Client: What is the target, and where does the binder sit on it?

Consultant: The target is YdeB, a transcription factor from Bacillales. The binder, a nanobody, is modeled with CDR2 and the adjoining framework along an exposed strand, while CDR3 reaches toward a neighboring loop and helices. The structures here are computed rather than measured, so read every effect on binding as a prediction.

Client: Here is the target sequence: MFQVGDNIVYPMHGVGVIEAIEEKEFPDEKQQYYVIKMSVSNMQVMIPACKIMNSKIRPVTELLALKQIMHDFQNGESETLLTWKERYKVNTDKLKTGEIREGAEVVRDLMRMKKEKTLNASEKKMLENAYGFLISELEVIKGITETQIKSFC

And here is the starting nanobody: QVQLVESGGALVQPGGSLRLSCAASGFLQDFPWVRWYRQAPGKEREWVAAIENELGVRTYEDSVKGRFTISRDDARNTVYLQMNSLKPEDTAVYYCAAGNTEDFNGGFEPEFNEHWGQGTQVTVSS

The two are predicted to dock like this:
Amino acid sequence: MFQVGDNIVYPMHGVGVIEAIEEKEFPDEKQQYYVIKMSVSNMQVMIPACKIMNSKIRPVTELLALKQIMHDFQNGESETLLTWKERYKVNTDKLKTGEIREGAEVVRDLMRMKKEKTLNASEKKMLENAYGFLISELEVIKGITETQIKSFC
Amino acid sequence: QVQLVESGGALVQPGGSLRLSCAASGFLQDFPWVRWYRQAPGKEREWVAAIENELGVRTYEDSVKGRFTISRDDARNTVYLQMNSLKPEDTAVYYCAAGNTEDFNGGFEPEFNEHWGQGTQVTVSS
Repeated sequence: MFQVGDNIVYPMHGVGVIEAIEEKEFPDEKQQYYVIKMSVSNMQVMIPACKIMNSKIRPVTELLALKQIMHDFQNGESETLLTWKERYKVNTDKLKTGEIREGAEVVRDLMRMKKEKTLNASEKKMLENAYGFLISELEVIKGITETQIKSFC
Repeated sequence: QVQLVESGGALVQPGGSLRLSCAASGFLQDFPWVRWYRQAPGKEREWVAAIENELGVRTYEDSVKGRFTISRDDARNTVYLQMNSLKPEDTAVYYCAAGNTEDFNGGFEPEFNEHWGQGTQVTVSS
């Protein structure tokens, strides 16, 4: 259950804050909606309160969970035998999960490729968006330090 | 397979209201999102609002929040854009669009829509 003031992640759209819970009337029916202000995309999201638990909207990751992810992230290996189309599909599926670990892996793998060869236009855009989503969530984790955020750079 | 036809564009005074309709010939529920865009003369097409099929999520560009409302009537296979408190800056051709899936890039880039209407003109002037 979410409350006004909570930071949330809406997968593929980034971090937002719940600004209000409002009753709205849309064709023939009144429903309660969470009103969410997104930080990255500069948009307002309204989701029916009865449907939010069926969505992939989640709380912002806690610091303890992030520390475990960082430890495993630095030691993880990238898949090396995929074609670019296969890699794009895998990375897209990871981003669609909305999980911070999956997004961090996409960022890591694309940054490693950037060092070794030129990313194509689609992969550059994917990296920019995935990195932006990752950083926007990291910045709102209670107790996070600037050094920890920069470790994903 | 889907054809989209917008209607409802008109000339209105500042502060006025309009309701745009996007009628579809196919099943809109086959697409995760139905979206409204607008294009002012000499500008690029920009996203305005979207409605998600499965969960009923509604999203709005920040400049229209509180003034515009997107809604859906499944019985008529139609999506609406109710526009209140219209401003001269809202003058544009408004387009309805539908696309396969959410794009990882924020979901609303025009290039990811597969079907477009031909547009309806909204003019806000005194």

What holds them together?

Consultant: The binder's R58, Y60 and D62 form backbone hydrogen bonds with the target's M46, Q44 and N42. In CDR3, F104 rests against target M12 and M126. This design is our initial template. Each mutant is compared with the template and replaces it only if predicted binding improves.

Client: What does F to R at position 108, in CDR3, do?

Consultant: Predicted binding is essentially unchanged. The phenylalanine lies against target H13 and M43, and arginine keeps only M43. Elsewhere, hydrogen bonds along the target strand are both gained and lost, which may even out. The template keeps F108.

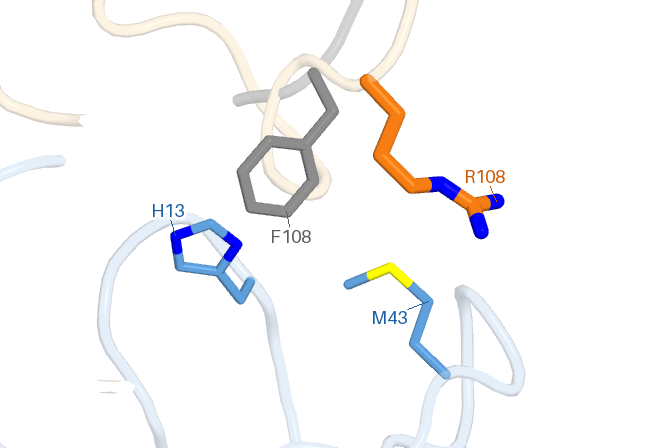
F to R at position 108 beside target H13 and M43, with the old side chain gray, the new one orange and target residues blue. Throughout, dashed lines are the polar contacts of just the one model drawn; the description keeps to bonds found in a majority of the models.

Client: How about L to I at position 55, in CDR2, with D to S at position 103, in CDR3?

Consultant: The pair is predicted to be harmless but brings no gain. Isoleucine, similar to leucine in size and hydrophobicity, meets the same target residues, K51 and S55. Position 103 only grazes target M12 either way. CDR3 loses hydrogen bonds to target N129 and M12 without evident cost. Neither change is kept.

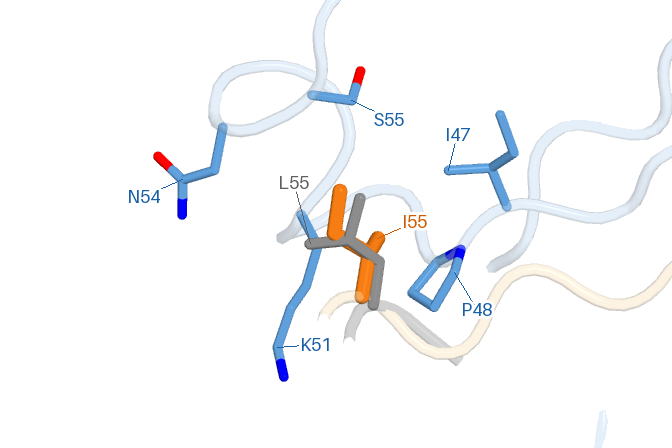
L to I at position 55, with target I47, P48, K51, N54 and S55.

Client: And N to Q at position 105, in CDR3?

Consultant: Predicted affinity stays about level. The longer amide trades a hydrogen bond to target N129 for contact with target V40. The binder also shifts, gaining some contacts along the strand while its Y60 and D62 lose their backbone pairing. The template stays.

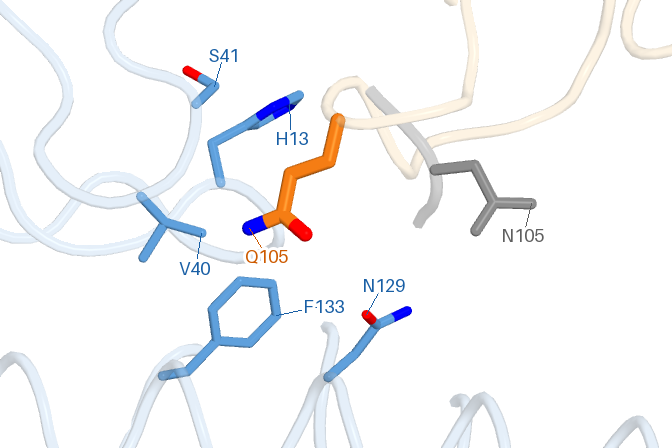
N to Q at position 105 near target V40, N129 and F133, with the old binder laid onto the new pose.

Client: What about R to L at position 58, in CDR2?

Consultant: Predicted binding is improved. Arginine lies against target F26 and Y33 and hydrogen bonds to Y33. Leucine contacts target K24 and Y33 and preserves the backbone bond to target M46. A compact hydrophobic group may suit the tyrosine's surroundings better than a flexible, charged one, although neighboring contacts also rearrange, with binder S71 now meeting target F26. This mutant becomes the template.

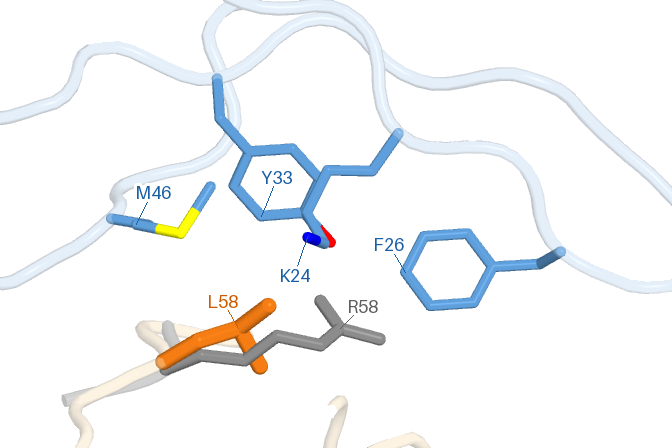
R to L at position 58, with target K24, F26, Y33 and M46.

Client: What happens with N to L at position 105?

Consultant: The calculation has no real preference. In this template, the asparagine only brushes the target, whereas leucine settles against target V40 and F133. That hydrophobic contact looks suitable but yields no clear advantage, so N105 stays.

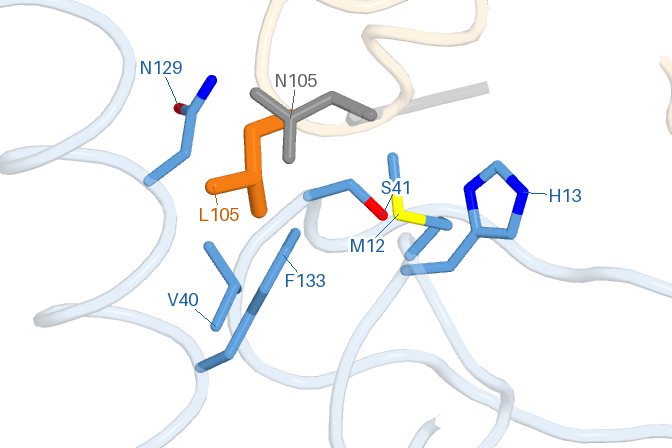
N to L at position 105, with target residues including V40, N129 and F133.

Client: And G to A at position 56, in CDR2?

Consultant: Predicted affinity decreases. Both residues make only glancing contact with target Y33, M46 and P48, so the contacts don't explain it. Glycine can adopt backbone angles that are costly for other residues, and the loop may depend on that. The template keeps G56.

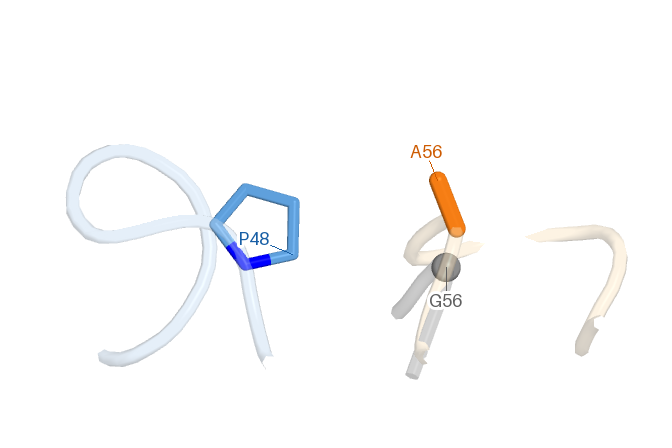
G to A at position 56, beside target P48.

Client: How does W to S at position 33, in CDR1, fare with V to L at position 57, in CDR2?

Consultant: The pair is strongly disfavored by the calculation. In the template, binder V57 sits against target Y10 and I47, while binder W33 skims target Y10 and H13. The mutant cannot be placed reliably, so its contacts are unknown. Losing tryptophan might remove support for the binder's loops, or leucine might fit poorly where valine sits. The two effects can't be separated, and both changes are dropped.

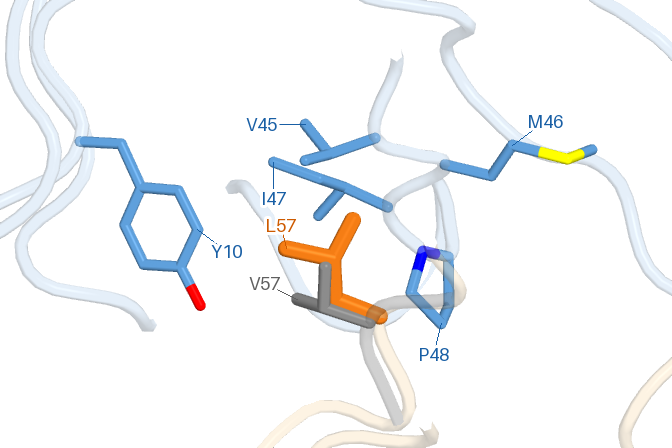
V to L at position 57 near target Y10, V45 and I47, with the mutant laid onto the template's pose.

Client: What does T to L at position 59, in CDR2, do?

Consultant: It is predicted to be helpful. Threonine contacts target M43 and V45 and hydrogen bonds to the backbone of target Q44. Leucine gives up that bond and keeps both nonpolar neighbors, which it plausibly covers better. Nearby, binder L55 gains contact with target K51 and N54, and binder L58 with target M46. The template now carries L58 and L59.

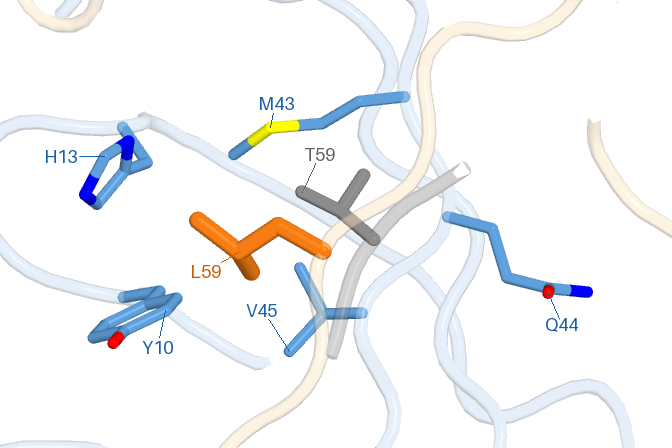
T to L at position 59, with target Y10, H13, M43, Q44 and V45.

Client: How about L to T at position 55 with G to S at position 56?

Consultant: Predicted binding is reduced. Leucine leans on target K51, N54 and S55, but the shorter threonine hardly reaches target P48 and K51. Serine, like glycine, makes little contact. Lost packing, a less accommodating backbone, or both could be responsible. Neither change is carried forward.

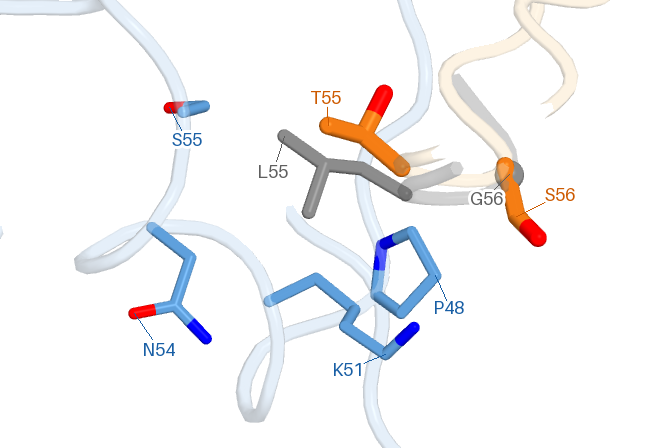
L to T at position 55 and G to S at position 56, with target P48, K51, N54 and S55.

Client: And L to V at position 58?

Consultant: Predicted affinity decreases sharply. Leucine fits against target Y33 and M46 while its backbone pairs with M46, and the valine mutant has no dependable placement. Valine is shorter and branches right beside the backbone, so it may lack the reach that leucine and arginine share. L58 stays.

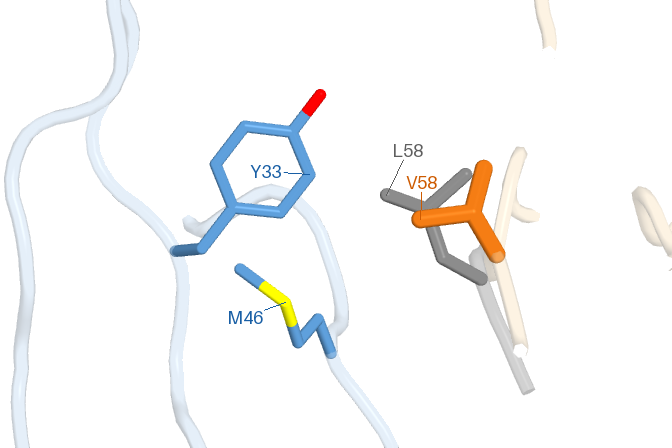
L to V at position 58, with target Y33 and M46.

Client: What about E to Q at position 102 with N to S at position 105, both in CDR3?

Consultant: Together they are predicted to be harmful. Position 102 merely swaps a faint contact with target K96 for one with target M12. In the current template, binder N105 contacts target K125 and hydrogen bonds to target N129, while serine only grazes target S41 and N129. Binder L55 and L58 also lose packing, so the cost may be spread across the interface. Neither change can be blamed alone, and the template stands.

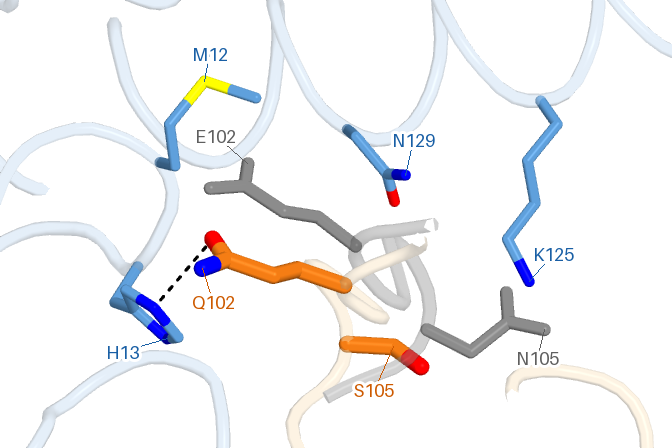
E to Q at position 102 and N to S at position 105 near target M12, H13, K125 and N129, with the old binder laid onto the new pose.

Client: What happens with F to H at position 108?

Consultant: The calculation disfavors it. Histidine keeps target M43 and loses target H13, but so does arginine, at no predicted cost in the starting template. The difference may lie elsewhere: here binder L55 loses both target K51 and N54, among other rearrangements. The contacts leave the cause uncertain, and F108 stays.

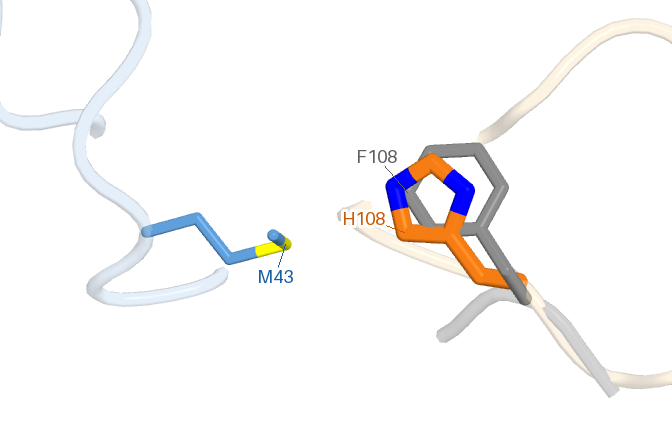
F to H at position 108 beside target M43, with the old binder laid onto the new pose.

Client: And L to A at position 58?

Consultant: Predicted binding is greatly reduced. No reliable arrangement of the complex emerges, and a methyl group presumably cannot replace leucine's packing against target Y33 and M46. Alanine and valine could both make the backbone bond in principle, which suggests that side-chain length matters here. The template keeps leucine.

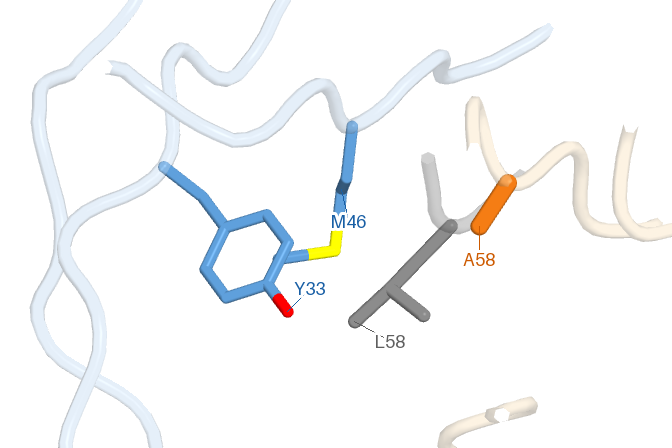
L to A at position 58, with target Y33 and M46.

Client: How does G to I at position 56 fare?

Consultant: Predicted affinity decreases. Where glycine scarcely meets the target, isoleucine reaches target F26, as does binder I51, so there is added contact without benefit. Alanine and the serine-containing pair are also disfavored, which points toward a loop that prefers glycine. G56 is retained.

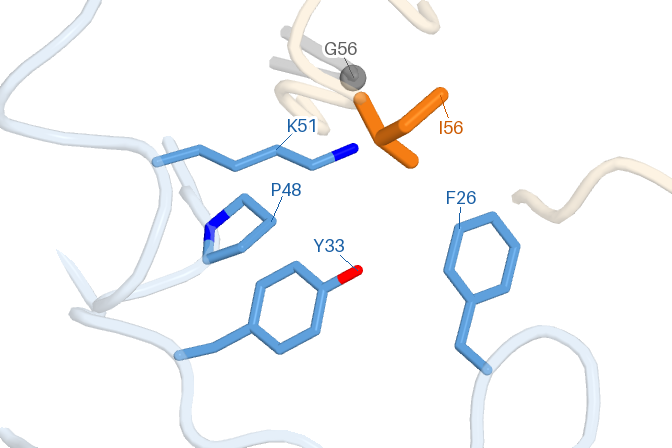
G to I at position 56, with target F26, Y33, P48 and K51.

Client: What about D to S at position 30, in CDR1, with F to W at position 104, in CDR3?

Consultant: Predicted affinity increases. Position 30 has no lasting contact with the target in either form. Phenylalanine at 104 sits among target M12, Y88, L95 and M126. Tryptophan keeps L95 and M126, gives up M12, adds target T92 and N129, and hydrogen bonds to Y88. Its larger ring and NH group seem well suited to this partly polar helical surface. That makes it the likelier contributor, though no mutant separates the two changes. Both enter the template.

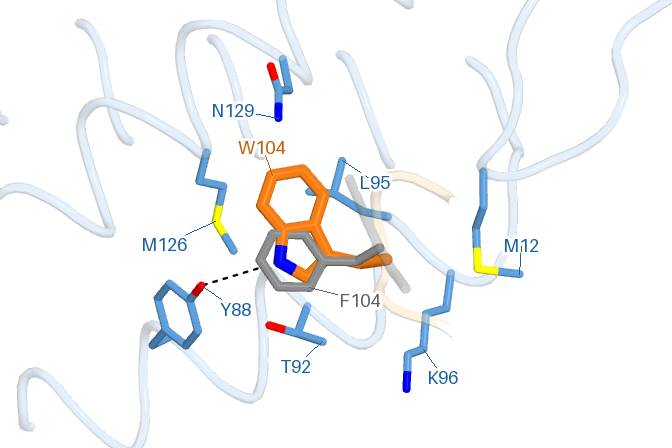
F to W at position 104, with target residues including Y88, T92, L95, M126 and N129.

Client: Which design comes out best overall?

Consultant: That last mutant does: QVQLVESGGALVQPGGSLRLSCAASGFLQSFPWVRWYRQAPGKEREWVAAIENELGVLLYEDSVKGRFTISRDDARNTVYLQMNSLKPEDTAVYYCAAGNTEDWNGGFEPEFNEHWGQGTQVTVSS

It carries D to S at position 30, R to L at position 58, T to L at position 59 and F to W at position 104. Predicted binding is greatly improved over the start, with moderate confidence in the modeled interface.

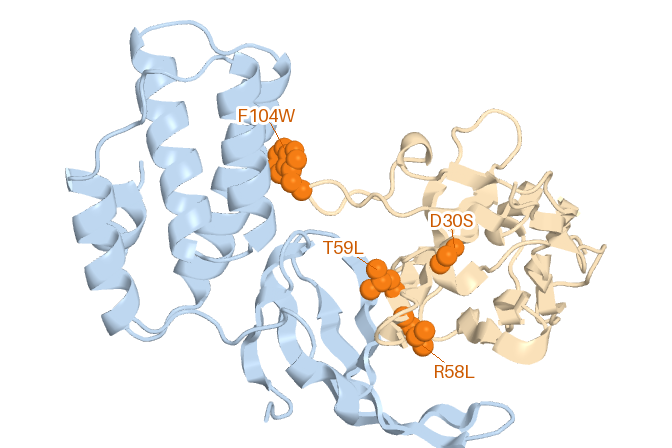
The final complex, with the target pale blue, the binder pale orange and the side chains that differ from the start as orange spheres.

Client: So what does this target want from a binder?

Consultant: The predictions favor backbone pairing with the target strand through binder positions 58, 60 and 62, flanked by hydrophobic side chains of sufficient reach. Leucine is preferred at 58, against target Y33 and M46, and at 59, against target M43 and V45, even at the price of side-chain hydrogen bonds. Leucine or isoleucine serves at 55. Binder D62 also forms a salt bridge with target K37, though no mutant tests it.

In CDR3, the favored design places tryptophan at 104 against the target helices and keeps phenylalanine at 108 beside target H13. Position 105 tolerates glutamine or leucine without gain.

The predictions argue most clearly against short side chains at 58, and also against replacing glycine at 56 or putting histidine at 108. Other warnings apply only to pairs: serine at 33 with leucine at 57 is strongly disfavored, while threonine at 55 with serine at 56, and glutamine at 102 with serine at 105, both reduce predicted binding.